The target is pyrimidine/purine nucleoside phosphorylase from Synergistales.

Target sequence: MSRTIYTAEGERKTLGVMFPGDYEFGTGDREVMEMVAGRTEVLLPGSDAWQTFGPGDTFGIPADSSFKLRVSELMEYVCSYYRD

Starting antibody Fv, numbered sequentially along each chain: VH: QVQLVQSGAEVKKPGSSVKVSCKASGYTFTNYGIHWVRQAPGQGLEWMGWIYPGNGNTQYNEKFKGRVTITADKSTSTAYMELSSLRSEDTAVYYCARAKMGAFYWGQGTTVTVSS VL: DIQMTQSPSSLSASVGDRVTITCKASQNIDNFLAWYQQKPGKAPKSLISSASKLQSGVPSRFSGSGSGTDFTLTISSLQPEDFATYFCQQYYSFTYTFGQGTKVEIK

Predicted starting complex, target first:
């Protein structure tokens, strides 16, 4: 579940929670995911291996692409969207 | 209740194209990927590609890249797979499937026969 | 691509038998492995995801195990409706691949 917010500067962010499970998403704009809580493995475009992320970590996903997650501990995150 | 209802069987000539539809209902169409998988007679399953309907992003099996186009229409909750430059070896049942939590929920299949 | 190899390619069994089907991945896929059942003329049906997670409505006689490269589907007591072809599938990578299938036939 998630909620979209806009900063005073008009920047779009999504604040969300993901329960444990396997997910796949496509991207439009370039995204930067910031982990607030939980633990997840992520498969990023261009990688042949899953990487583990936890609180305080960030990872980026290119525009017009996709990524996959395996959430192992309930994940809280902030996702920022960028038009380049 | 989740349903994926595909268009009817098609008979095509070599060199032509086929476009198969997959109408989804019973869930939020934009939240889950739609995959396309084919099965030639007496053969196993072959993944062709997928679309994320929320933004239209696609990924294709390299074997089909250049001949396959997967699209989605959010207003009708329908995904499409178009395969061009058909050959006899493209004769197969074509399935759409919704992926959720690592599991596919499959459409009923669409038989495409390519013969001269 | 990650190759998925099933064995045996076919087997004959009687109602009540314990049936074991194996699936081997060409590289580590952790537990990103699903099992499907397909009857002639029908679409595949999801049985198991995450190597061992039984899908809703699937009888408890089906179970899955394994991680890394070696995986097993087990039917503890074969029923008449279980005569079908079974496929494994990896979803570790962005390119999805299936095993070639194992046909379970009546003896």

All structures and effects described here are predictions from a structural model, plausible but not verified by measurement.

Q: Judge the light p.Phe32Gly variant: does predicted binding drop from that of the starting design, our first reference?

A: Yes, it drops steeply. In CDR-L1, light Phe32 rests against target Trp50 and Arg70, partners well suited to an aromatic ring. Glycine removes that surface, which probably explains why the model finds no reliable pose.

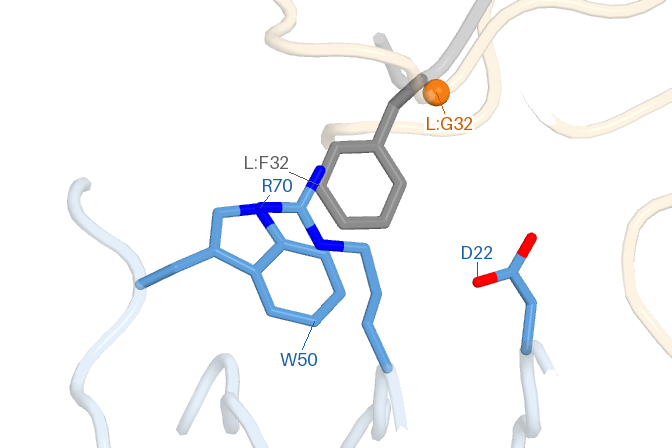
Light p.Phe32Gly near target Asp22, Trp50 and Arg70, with the old residue in gray, the new in orange and the target's in blue. These views use one predicted model apiece and draw its polar contacts as dashes; the text goes by what most predictions agree on, which may be fewer bonds.

Q: How would you characterise the impact of light p.Gln27Ala/p.Tyr91Phe on the bound state?

A: The modelled bound state is destabilised, and its pose becomes uncertain. Light Gln27 in CDR-L1 has no lasting target contact, whereas light Tyr91 in CDR-L3 hydrogen-bonds to target Asp22 and, through its backbone, to Lys68. Losing the tyrosine hydroxyl is the likelier cause, but neither mutation is tested alone.

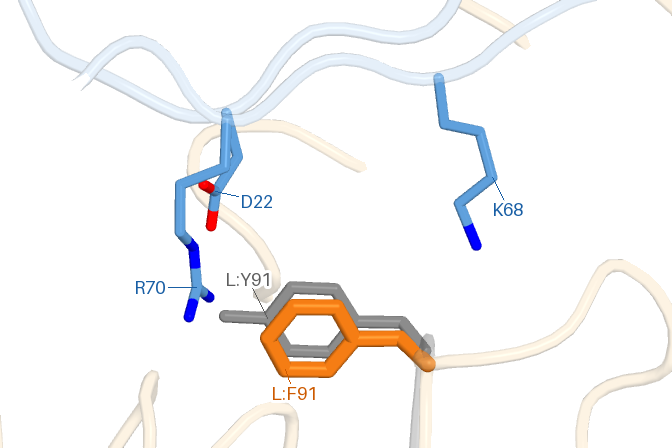
Light p.Tyr91Phe beside target Asp22, Lys68 and Arg70.

Q: Evaluate light p.Phe32Trp: better binder, worse binder, or equivalent?

A: A much worse binder, by prediction, with no dependable pose. Tryptophan is still aromatic, but its double ring may be too bulky for the place phenylalanine occupies against target Trp50 and Arg70.

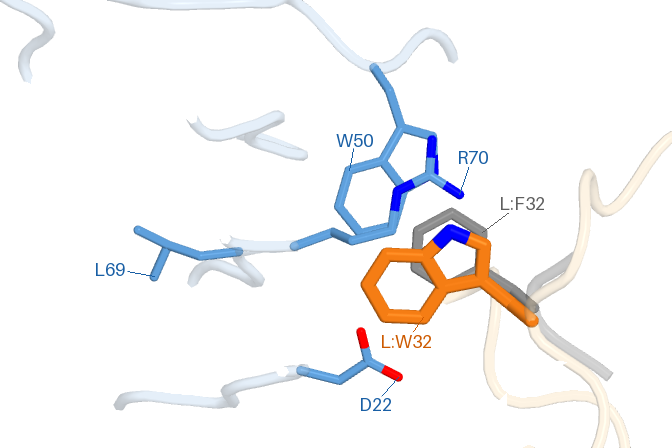
Light p.Phe32Trp with target Asp22, Trp50, Leu69 and Arg70.

Q: If heavy p.Asn57Gly were the only difference from the reference, would binding remain the same?

A: Yes, it is expected to stay about the same. Heavy Asn57 in CDR-H2 hydrogen-bonds to the backbone of target Thr27 and Asp64 and lies against Asp64 and Ser65. Glycine keeps none of this, while heavy Trp50 gains contact with target Phe25. The asparagine seems dispensable, but with no improvement the reference stays.

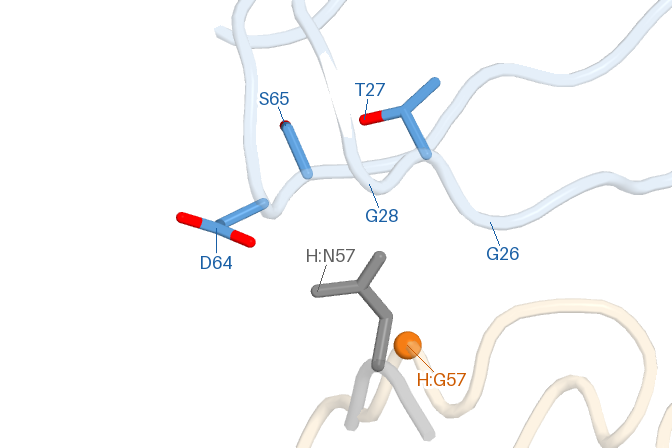
Heavy p.Asn57Gly among target Gly26, Thr27, Gly28, Asp64 and Ser65.

Q: Does light p.Phe32Ile/p.Ser93Tyr impair binding to the target?

A: Yes, predicted binding is severely impaired, and no pose can be trusted. Branched isoleucine replaces the flat ring that meets target Trp50 and Arg70. In CDR-L3, a large tyrosine replaces light Ser93, whose backbone hydrogen-bonds to target Lys68. Either change could disturb the fit.

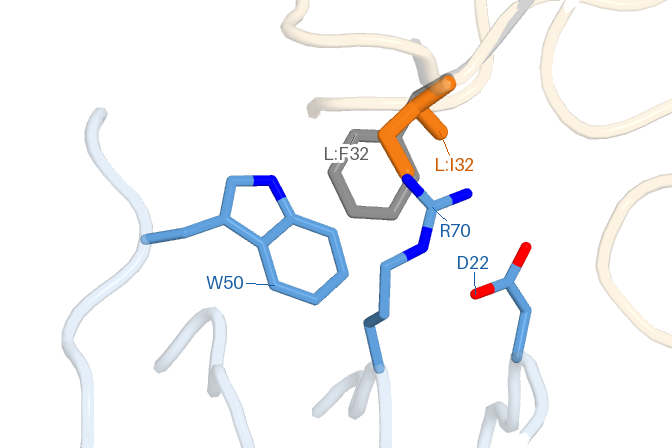
Light p.Phe32Ile near target Asp22, Trp50 and Arg70, with the variant laid onto the earlier design's pose.

Q: Does the heavy p.Tyr52His variant bind the target more tightly than the reference?

A: No; computed binding is far weaker, without a convincing pose. Heavy Tyr52 in CDR-H2 covers target Phe25 and Gly26. Glycine has no side chain, so a broad ring can lie close to the strand there, and the smaller, more polar histidine probably does this less well.

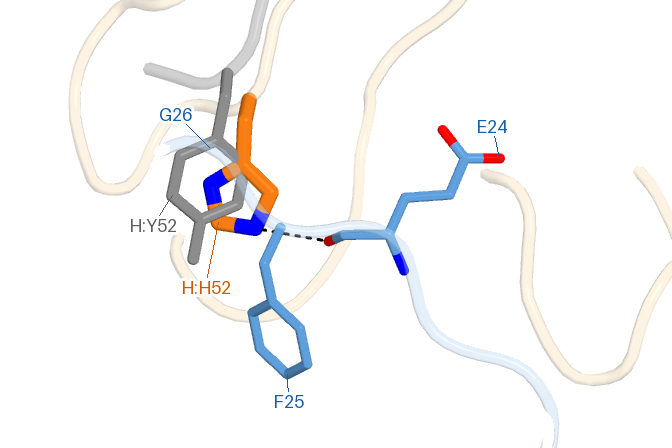
Heavy p.Tyr52His beside target Glu24, Phe25 and Gly26.

Q: Judge the heavy p.Tyr52Leu variant: does binding drop?

A: Yes, it is predicted to fall sharply, and the model cannot settle on a pose. Leucine is hydrophobic but lacks a flat face, which suggests that shape matters over target Phe25 and Gly26.

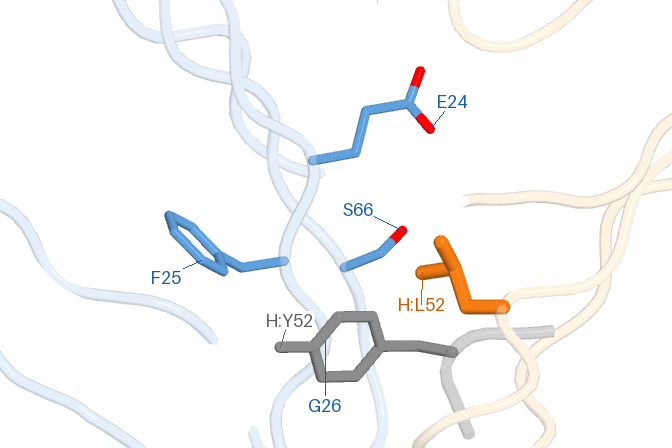
Heavy p.Tyr52Leu with target Glu24, Phe25, Gly26 and Ser66.

Q: What is the impact of heavy p.Tyr52Phe/p.Asn57Ser on the bound state?

A: The modelled bound state is stabilised, and this design becomes the reference. Heavy Phe52 still covers target Phe25 and Gly26, so the hydroxyl appears unnecessary. Heavy Ser57 trades the asparagine's contacts for a touch on target Gly26 and a hydrogen bond to the Ser65 backbone. Heavy Trp50 gains contact with target Phe25, while heavy Asn55 stops leaning on Gly26. The credit cannot be divided between the mutations.

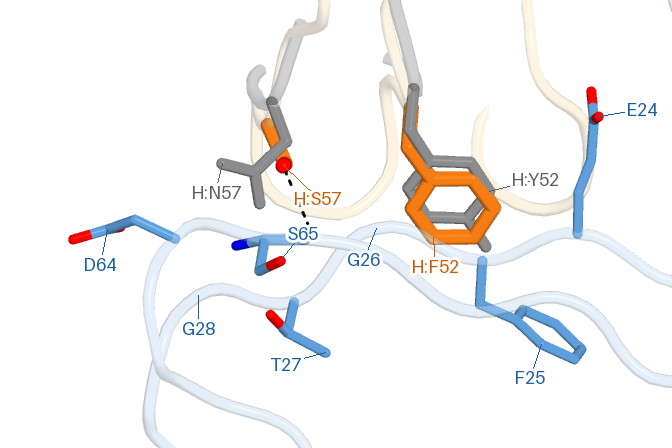
Heavy p.Tyr52Phe/p.Asn57Ser with target Glu24 to Gly28, Asp64 and Ser65.

Q: Evaluate heavy p.Phe52Lys: better, worse, or equivalent?

A: Far worse in the prediction, with no reliable pose. A flexible, charged chain is presumably a poor substitute for the ring over target Phe25 and Gly26, even with acidic Glu24 nearby.

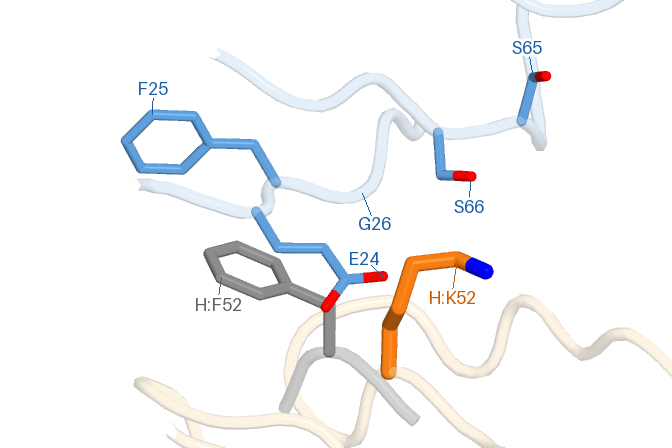
Heavy p.Phe52Lys near target Glu24, Phe25, Gly26, Ser65 and Ser66.

Q: If heavy p.Phe52His were the only difference from the reference, would binding remain the same?

A: No, it is expected to decrease. This time histidine does hold a pose against target Phe25 and Gly26. Heavy Asn55 regains contact with target Gly26 and heavy Ser57 bonds to the Thr27 backbone, but heavy Trp50 loses Phe25. In both backgrounds, the larger, less polar ring seems the better fit.

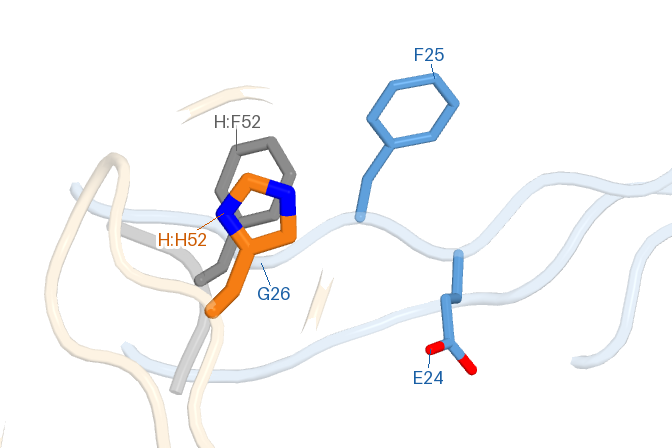
Heavy p.Phe52His beside target Glu24, Phe25 and Gly26.

Q: Does heavy p.Gly102Lys impair binding?

A: Yes, modelled binding is badly impaired. Heavy Gly102 in CDR-H3 only grazes target Asp22, and lysine forms no salt bridge or other stable target contact. So small a contact loss does not explain the result; the loop may need glycine's compactness or backbone freedom.

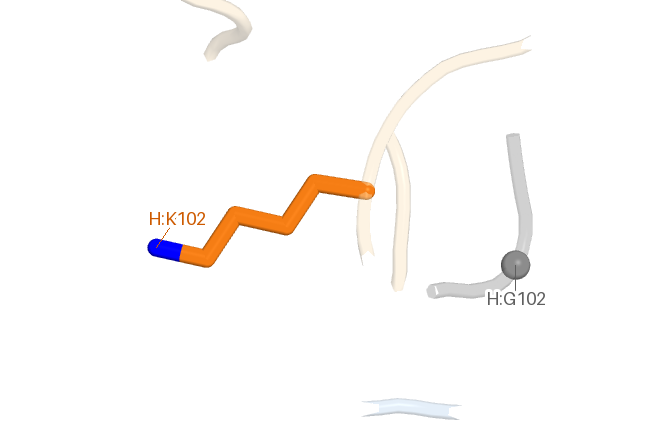
Heavy p.Gly102Lys, with the old binder laid onto the new pose and no target residue close enough to draw.

Q: Does the variant with heavy p.Phe52Asp/p.Ala99Arg and light p.Tyr92Gln bind more tightly than the reference?

A: No; predicted binding is much weaker, and the pose is unresolved. Aspartate replaces the ring over target Phe25 and Gly26. A long arginine replaces heavy Ala99 in CDR-H3, which just brushes target Glu24. Glutamine removes the ring of light Tyr92, a CDR-L3 residue that lies against target Trp50 and hydrogen-bonds to it through the backbone. Any of these could contribute.

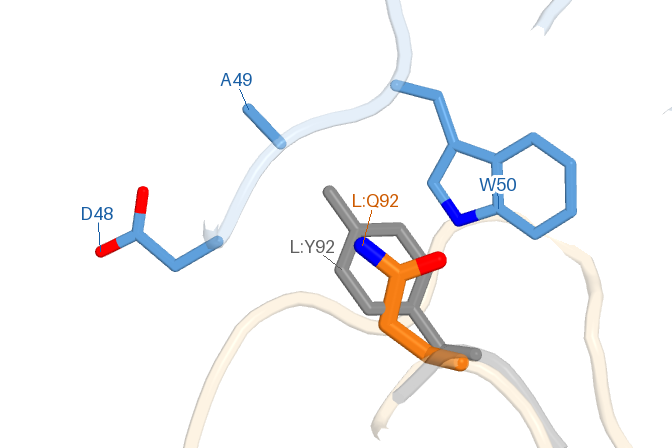
Light p.Tyr92Gln near target Asp48, Ala49 and Trp50, with the variant laid onto the earlier design's pose.

Q: Judge the light p.Tyr92Leu variant: does binding drop?

A: Yes, the model predicts a large drop and offers no trustworthy pose. Leucine could in principle keep the backbone hydrogen bond, so the loss probably comes from removing the tyrosine side chain that meets target Trp50.

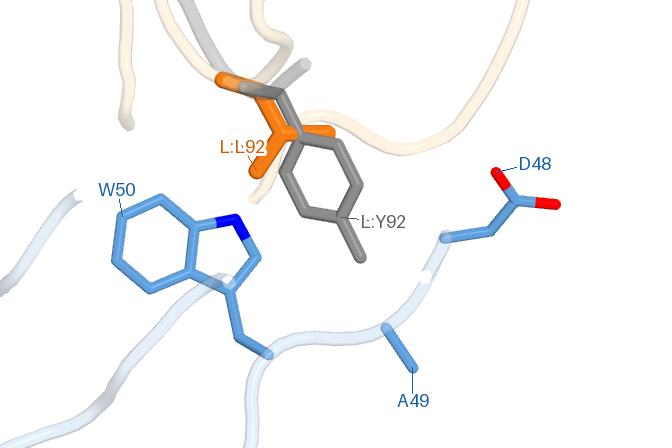
Light p.Tyr92Leu beside target Asp48, Ala49 and Trp50.

Q: How would you characterise the impact of heavy p.Ser57Lys on the bound state?

A: The computed bound state is destabilised. Lysine keeps contact with target Gly26, also reaches Asp64 and Ser65, and moves the hydrogen bond from the Ser65 backbone to that of Asp64. Heavy Asn55 also regains target Gly26. The added contacts do not account for the loss, though no salt bridge forms, and confining a long, charged chain may cost more than it returns.

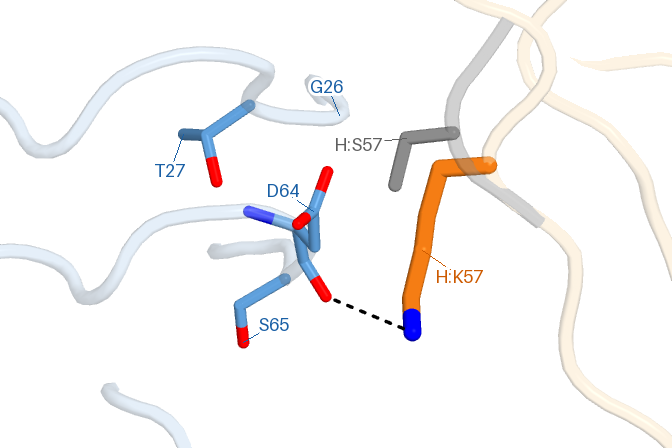
Heavy p.Ser57Lys among target Gly26, Thr27, Asp64 and Ser65.

Q: Evaluate heavy p.Asn55Pro with light p.Asp30Glu/p.Tyr96Gln: better, worse, or equivalent?

A: A better binder by prediction, and the new reference. In CDR-H2, heavy Asn55 hydrogen-bonds to the target Gly26 backbone and touches Thr27 and Gly28; proline instead nestles against Gly26 and Thr27 and may stiffen the loop. Heavy Ser57 switches its hydrogen bond from the target Ser65 backbone to that of Thr27 and loses contact with Gly26.

In CDR-L1, light Glu30 remains close to the like charge of target Glu41, as the aspartate is. In CDR-L3, light Tyr96 hydrogen-bonds to target Glu24 and Lys68, whereas glutamine only skims Lys68. The combination gains despite these lost bonds, and no single mutation can be credited.

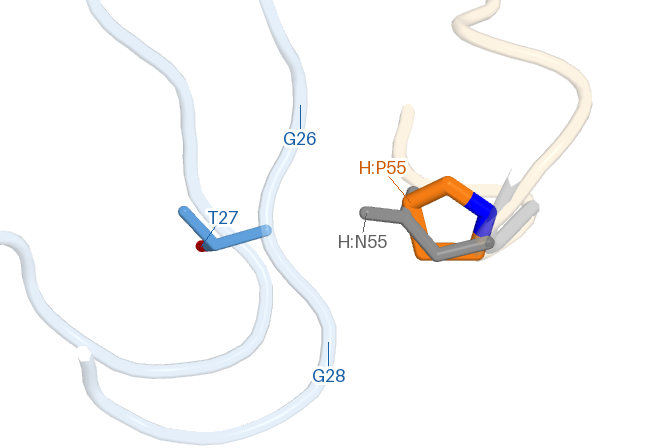
Heavy p.Asn55Pro against target Gly26, Thr27 and Gly28.

Q: If heavy p.Trp50Val were the only difference from the reference, would binding remain the same?

A: No, it is expected to increase, and this design becomes the reference. Heavy Trp50 in CDR-H2 presses against target Glu24 and Phe25, while valine hardly reaches Glu24. Heavy Phe52 now extends its contacts to target Glu24 and Ser66, and heavy Ser57 recovers its bond to the Ser65 backbone. Heavy Met101 loses packing against target Asp22, as does light Phe94 against Ser66. Removing bulk plausibly lets the rest of CDR-H2 sit more snugly.

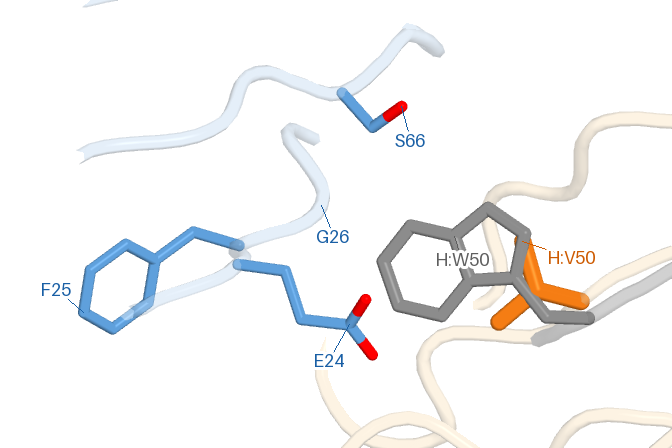
Heavy p.Trp50Val with target Glu24, Phe25, Gly26 and Ser66.

Q: Does light p.Phe32Leu impair binding?

A: Yes, predicted binding is impaired, although leucine still touches target Trp50 and Arg70. Light Glu30 even gains a salt bridge to target Arg70, light Ser50 a hydrogen bond to Asp22, and heavy Ser57 a contact with Ser65. These apparently fail to compensate for the missing aromatic face.

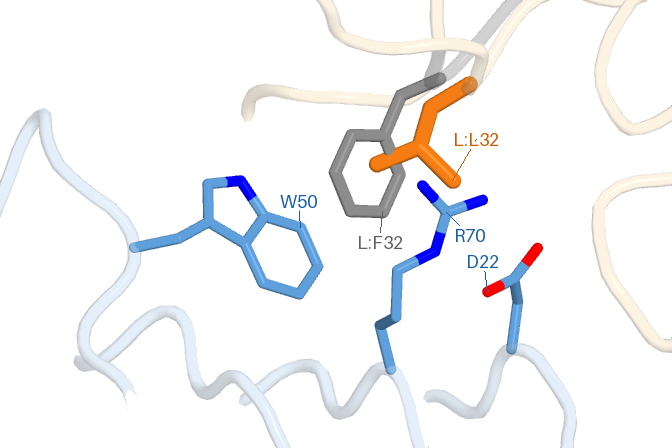
Light p.Phe32Leu near target Asp22, Trp50 and Arg70.

Q: Does the light p.Phe32Tyr variant bind more tightly than the reference?

A: No; modelled binding is weaker. Tyrosine keeps the ring contacts with target Trp50 and Arg70 and adds a hydrogen bond to Glu41, so the contacts alone do not explain the loss. The hydroxyl may crowd the site or be costly to strip of water.

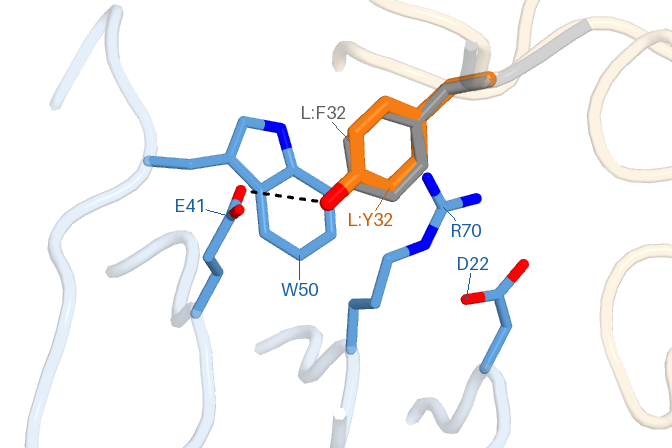
Light p.Phe32Tyr with target Asp22, Glu41, Trp50 and Arg70.

The best design overall carries heavy p.Trp50Val/p.Tyr52Phe/p.Asn55Pro/p.Asn57Ser and light p.Asp30Glu/p.Tyr96Gln. It is predicted to bind far better than the starting design, with a confidently modelled interface.

Final sequence: VH: QVQLVQSGAEVKKPGSSVKVSCKASGYTFTNYGIHWVRQAPGQGLEWMGVIFPGPGSTQYNEKFKGRVTITADKSTSTAYMELSSLRSEDTAVYYCARAKMGAFYWGQGTTVTVSS VL: DIQMTQSPSSLSASVGDRVTITCKASQNIENFLAWYQQKPGKAPKSLISSASKLQSGVPSRFSGSGSGTDFTLTISSLQPEDFATYFCQQYYSFTQTFGQGTKVEIK

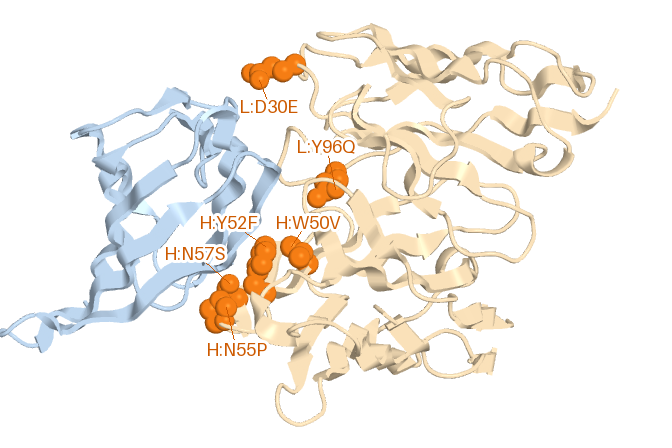
The final complex, with the target in pale blue, the binder in pale orange and the side chains that differ from the start as orange spheres.

For this target, the predictions favor well-fitted aromatic rings: phenylalanine at light 32 against target Trp50 and Arg70, tyrosine at light 92 against target Trp50, and phenylalanine at heavy 52 across target Glu24 to Gly26 and Ser66. Around heavy 52 they favor compact residues, namely valine at heavy 50 and, with evidence only from combined mutations, proline at heavy 55 and serine at heavy 57.

The favored design also keeps hydrogen bonds from light Tyr91 to target Asp22, heavy His35 to Glu24, heavy Gln59 to Ser66 and light Asn31 to Arg70, plus bonds from the backbone of light Tyr91 and Ser93 to target Lys68. Light Phe94 fills a patch formed by target Leu43, Leu44, Pro45, Phe67 and Lys68, and heavy Met101 lies along target Gly21 to Tyr23. None of these binder positions is tested alone.

The predictions argue against shrinking or enlarging light Phe32, exchanging any of the three rings for leucine, putting histidine at heavy 52, or placing lysine at heavy 52, 57 or 102, despite the acidic target residues nearby. They favor a close fit of shape over simply adding hydrogen bonds or charges.